# Mutating a nanobody against a ParA family protein

The target is a ParA family chromosome partitioning protein from Cyanobacteriota.

Target sequence: MPVSNTSKKKPRASTKSSSKTAIAPLLVSILNQKGGVGKTTIAVNLSYALAQRGIETILIDGDPNRSTLVGARSIAHSETVPLRVMSETASVGQTGNCRHFFIDTKARPEPLDLEEIVQRSTLILIPSSTKQDELRVTASTVKLLDSVGSKKHRVVLNRVHPNNREETLSSFKSGLREQGIPVFESVIRDYAIYDEAFGRGMSIGQLRGKTAEKAWSDIQQLVEEILNG

Starting nanobody, numbered sequentially along the chain: QVQLQESGGGLVQAGGSLRLSCAASGSISKFYIMGWYRQAPGKLRELVAAITRGGITDYADSVKGRFTISRDNAKNTVYLQMNSLKAEDTAVYYCNAALFGRGKLITYWGQGTQVTVSS

All structures here are predicted, and every verdict on binding is computed from them rather than measured.

## Phe100 to Tyr

The starting nanobody is our first reference. Its Phe100, in CDR3, rests against target Leu27, Phe101, Ile103 and Arg120. Against the target, Phe100 to Tyr makes for a far worse predicted binder.

The mutant cannot be placed reliably. Tyrosine adds only a hydroxyl, so the likely cost is burying a polar group in a snug, mostly hydrophobic site.

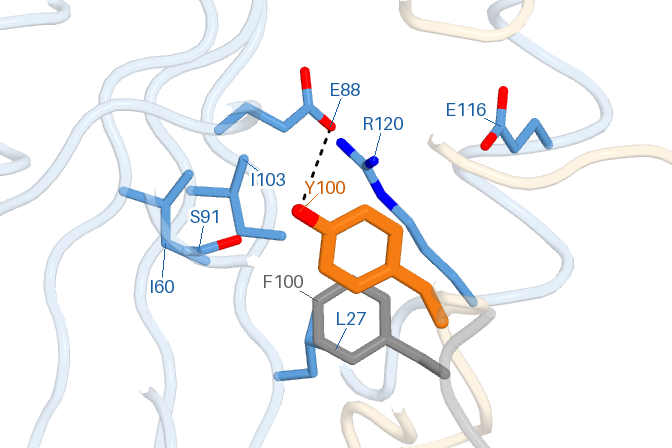
Phe100 to Tyr, with the old side chain gray, the new one orange, and target residues including Leu27, Ile103 and Arg120 blue. Throughout, dashed lines are the polar contacts of just the one model drawn; only those that persist from model to model count as bonds in the text.

## Lys30 to Ser

Lys30, in CDR1, lies against target Glu115 and Gln119, and its backbone hydrogen-bonds to the latter. In our computational screen, Lys30 to Ser is predicted to leave binding about unchanged, so the reference stays.

Serine only grazes target Glu116 and Gln119, and binder Arg53 loses its salt bridge to target Glu115. The lost contacts apparently contribute little.

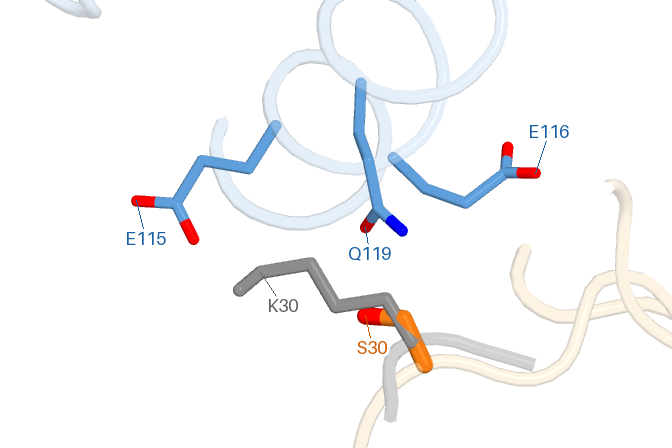
Lys30 to Ser beside target Glu115, Glu116 and Gln119.

## Ile56 to Glu, Phe100 to Gly and Gly103 to Glu

In CDR2, Ile56 meets target Pro64 and Lys106. In CDR3, Phe100 fills its hydrophobic site and Gly103 skims target Pro25, Cys98, Arg99 and Phe101. Once these mutations are made, the modelled interaction is severely undermined.

No dependable binding arrangement emerges. Losing the aromatic ring is a plausible cause, though either new charge could share the blame.

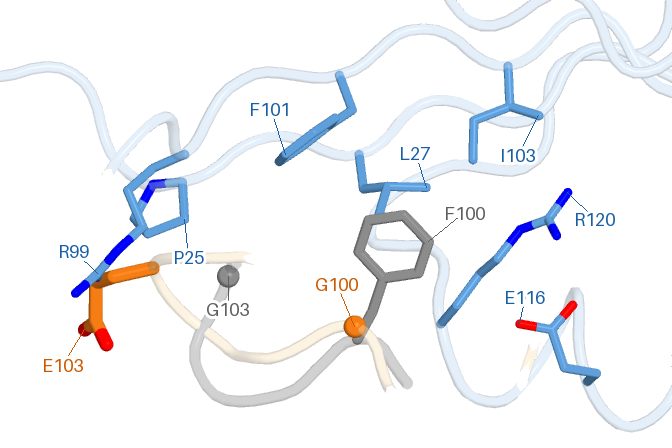
Phe100 to Gly and Gly103 to Glu, overlaid on the reference pose near target Pro25, Leu27 and Phe101.

## Ile33 to Tyr

Ile33, in CDR1, contacts target Glu88, Thr89 and Val92. Ile33 to Tyr is predicted to make a much poorer binder.

The nanobody's position becomes uncertain. Tyrosine is probably too bulky for the space against this target helix.

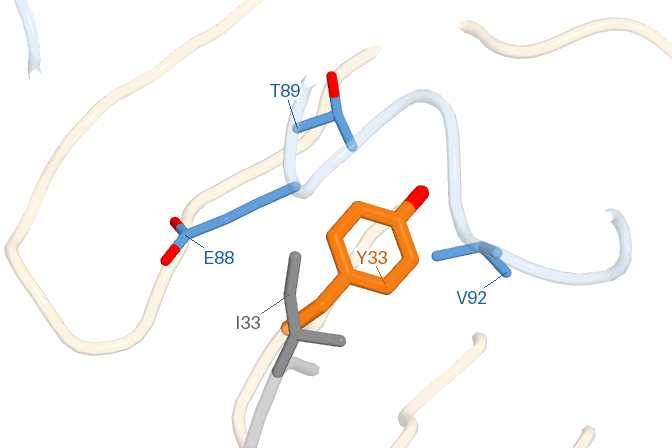
Ile33 to Tyr facing target Glu88, Thr89 and Val92.

## Lys30 to Tyr, Ile56 to Val and Gly103 to Pro

Binder Lys30 touches target Glu115 and Gln119, binder Ile56 touches target Pro64 and Lys106, and binder Gly103 makes only glancing contact. Our screen predicts about the same binding for this mutant, and the reference stands.

The tyrosine lies along target Glu115, Glu116 and Gln119, the valine keeps target Pro64, and the proline meets target Pro25, Leu27 and Arg99. Binder Leu47 leaves target Thr89. These positions may be tolerant, or gains and losses may cancel.

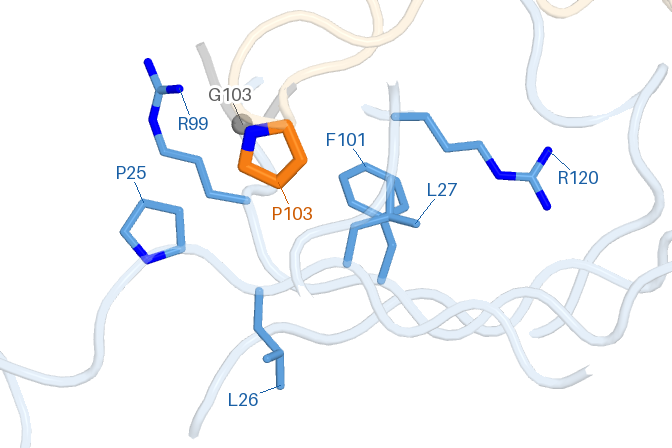
Gly103 to Pro near target Pro25, Leu27 and Arg99.

## Phe100 to Ile and Leu105 to Phe

In CDR3, Phe100 occupies the site around target Leu27, while Leu105 leans on target Ser91 and Thr95. With both mutations made, the predicted interaction is greatly weakened.

The model offers no trustworthy placement. Both side chains remain hydrophobic, suggesting that shape matters at one position or both.

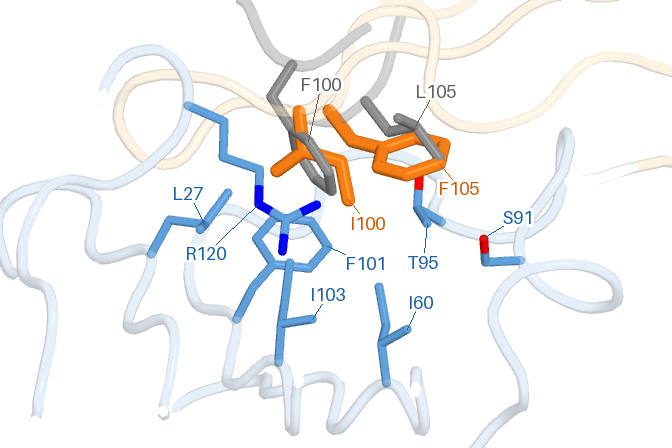
Phe100 to Ile and Leu105 to Phe among target Leu27, Ser91, Thr95 and Phe101.

## Gly54 to Arg, Ala98 to Leu and Gly101 to Asp

The backbone of Gly54, in CDR2, hydrogen-bonds to target Asp113, while CDR3's Ala98 and Gly101 make no consistent contact. Together, these mutations make for a better predicted binder, which becomes the reference.

Arg54 forms a salt bridge with target Glu88 and hydrogen-bonds to the backbone of target Gly62, although it sits against the target's similarly charged Lys106. Leu98 brushes target Ser91 and Val92, and binder Asp101 brushes target Gln119 and Arg120.

The nanobody also shifts: its Tyr32 now reaches target Ile60 and hydrogen-bonds to target Glu88, and its Arg53 pairs with target Asp113. This reseating may explain the gain, but no single mutation can take the credit.

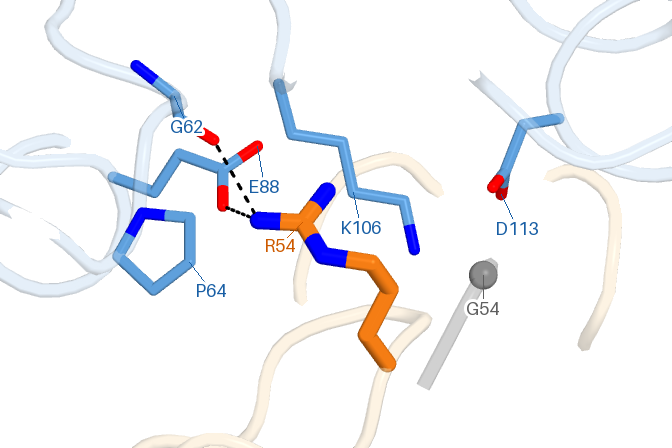
Gly54 to Arg near target Gly62, Glu88, Lys106 and Asp113.

## Phe100 to Tyr in the new reference

Binder Phe100 now nestles against target Leu27, Phe101 and Arg120. In our screen, Phe100 to Tyr is again predicted to weaken binding sharply.

Tyrosine keeps target Leu27 and Arg120 but loses target Phe101. Despite some gains elsewhere, binder Tyr32 leaves target Ile60 and Ile103, and binder Arg53 loses its salt bridge. The hydroxyl seems unwelcome in either background.

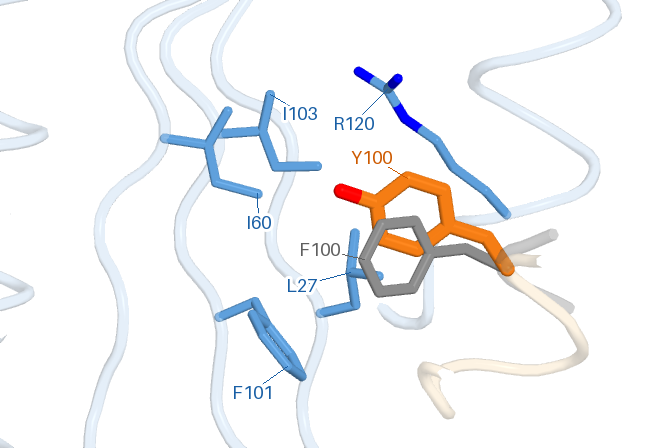
Phe100 to Tyr among target Leu27, Ile60, Phe101, Ile103 and Arg120.

## Ile33 to Arg and Leu105 to His

Binder Ile33 sits on target Thr89 and Val92, and binder Leu105 on target Thr95. Once both are mutated, the computed interaction is badly undermined.

No convincing complex is found. Arginine may crowd position 33, as suspected for tyrosine, but the more polar histidine could also contribute.

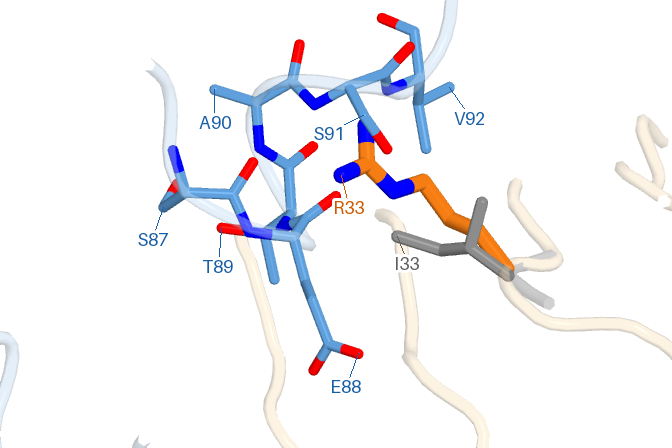
Ile33 to Arg, overlaid on the reference pose beside target Glu88, Thr89 and Val92.

## Thr52 to Leu, Ile56 to Leu and Gly103 to Ile

In CDR2, Thr52 contacts target Glu88, while Ile56 just reaches target Pro64 and Thr89. Binder Gly103 shares a backbone hydrogen bond with target Arg120. These mutations make for a far worse binder in the prediction.

Without a reliable placement, no new contacts can explain this. One possibility is that a branched side chain at 103 obstructs the close approach of the backbones.

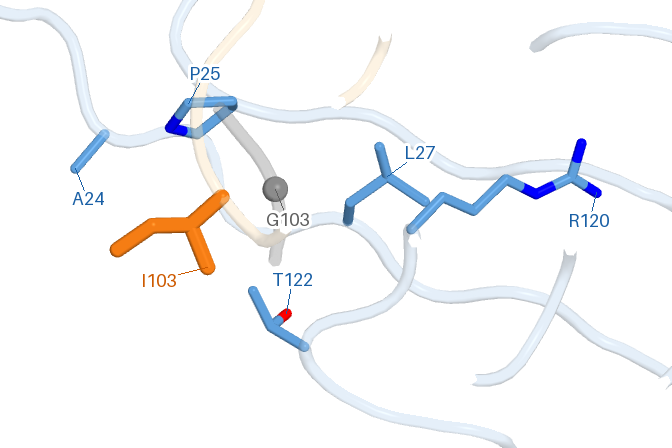
Gly103 to Ile near target Pro25, Leu27 and Arg120.

## Ile33 to Thr and Arg102 to Asn

Binder Ile33 touches target Thr89 and Val92, and CDR3's Arg102 pairs backbone to backbone with target Gln119. Our screen predicts stronger binding for this mutant, making it the reference.

Thr33 fits against target Glu88 and Val92. Binder Asn102 hydrogen-bonds through its backbone to target Gln119 and Arg120, and also bonds to target Lys152. A neutral amide plausibly suits that lysine better than arginine does, though the smaller threonine may help too.

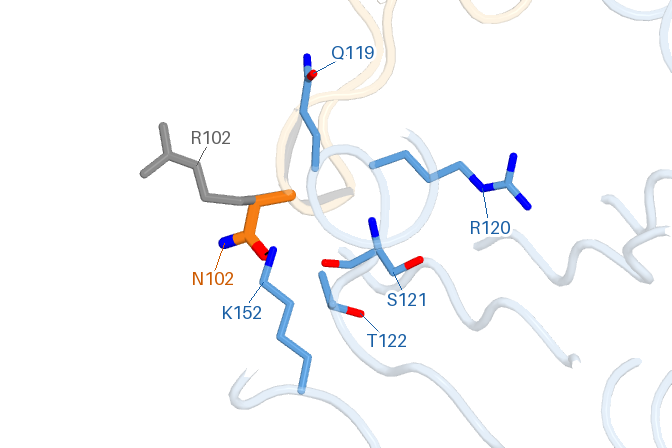
Arg102 to Asn beside target Gln119, Arg120 and Lys152.

## Arg53 to Glu and Arg54 to Tyr

These CDR2 arginines form salt bridges with target Asp113 and Glu88, respectively, and both hydrogen-bond to the target's backbone. Once they are replaced, the modelled interaction is weakened.

Those bonds disappear. Binder Glu53 pairs with target Arg120 but lies near the target's negative Glu88, while binder Tyr54 rests on target Lys106 and Asp113. This largely acidic surface probably prefers a positive loop.

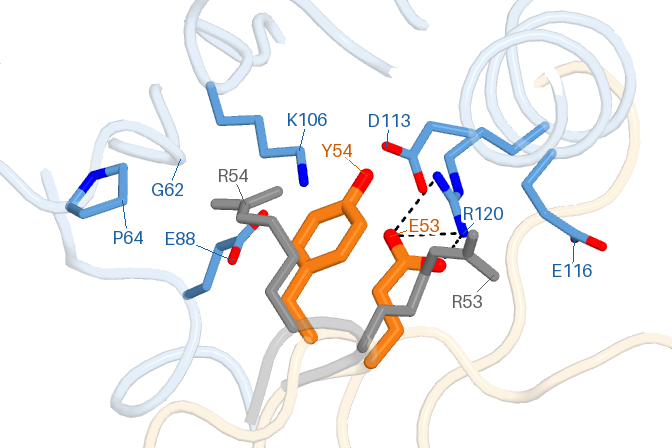
Arg53 to Glu and Arg54 to Tyr among target Glu88, Lys106, Asp113 and Arg120.

## Arg54 to Gly and Leu105 to Pro

Binder Arg54 engages target Gly62, Glu88 and Lys106, and binder Leu105 touches target Thr95. In our screen, this mutant is predicted to bind about as well as the reference, which is retained.

Glycine scarcely reaches target Lys106, while proline contacts target Thr95 and Phe101. Binder Lys30 gains a salt bridge to target Glu115, but packing around target Val92 thins. Either Arg54 is dispensable or the proline offsets its loss.

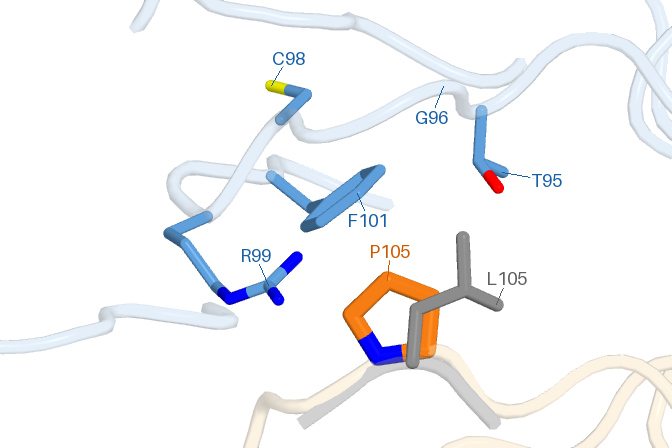
Leu105 to Pro near target Thr95 and Phe101.

## Leu105 to Ala

Binder Leu105 still rests on target Thr95. Against the target, Leu105 to Ala makes for a better predicted binder and is carried forward.

Alanine touches target Thr95 and Phe101. Binder Tyr37 gains a hydrogen bond to target Gln94, binder Leu98 reaches target Thr95, and binder Phe100 reaches target Ile60, although binder Leu47 and Ala50 leave target Val92. A smaller side chain probably lets its neighbours settle closer.

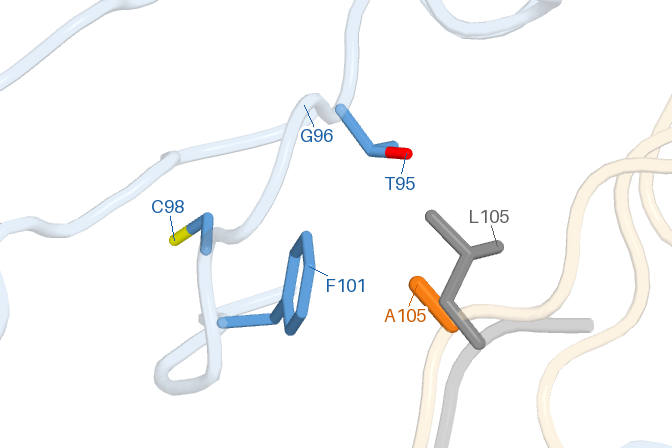
Leu105 to Ala near target Thr95 and Phe101.

## The resulting design

The best design carries Ile33 to Thr, Gly54 to Arg, Ala98 to Leu, Gly101 to Asp, Arg102 to Asn and Leu105 to Ala. It is predicted to bind far better than the starting nanobody, with a confidently modelled interface.

Final sequence: QVQLQESGGGLVQAGGSLRLSCAASGSISKFYTMGWYRQAPGKLRELVAAITRRGITDYADSVKGRFTISRDNAKNTVYLQMNSLKAEDTAVYYCNALLFDNGKAITYWGQGTQVTVSS

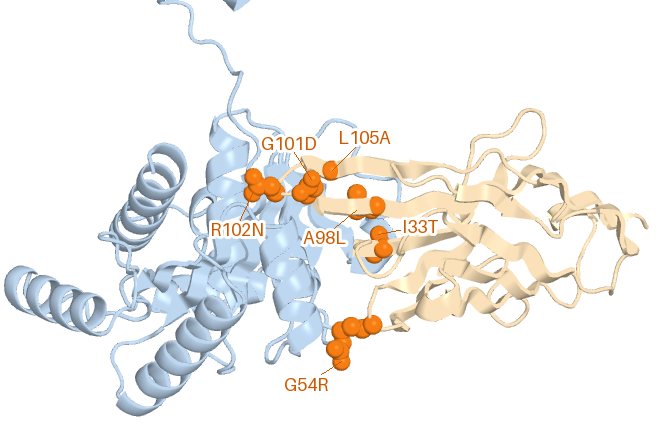
The final complex, with the target pale blue, the binder pale orange and the mutated side chains as orange spheres.

## What this target wants from a binder

Above all, the predictions favor phenylalanine at binder position 100, against target Leu27, Ile60, Phe101, Ile103 and Arg120. Binder Tyr32 shares that patch and hydrogen-bonds to target Glu88, though no mutant tests it.

Around this core, they favor small alanine at 105 and a CDR3 whose Asn102 and Gly103 pair with the target's backbone at Gln119 and Arg120. Compact Thr33, hydrophobic Leu98 and a positive Arg53 facing target Asp113 also belong to the favored binder, but like 102 and 103, these positions change only in combinations. Position 30 appears forgiving, and the need for arginine at 54 is uncertain.

The predictions argue against even an added hydroxyl at 100 and against bulky residues at 33. More tentatively, they discourage large side chains at 103 and negative charge at 53.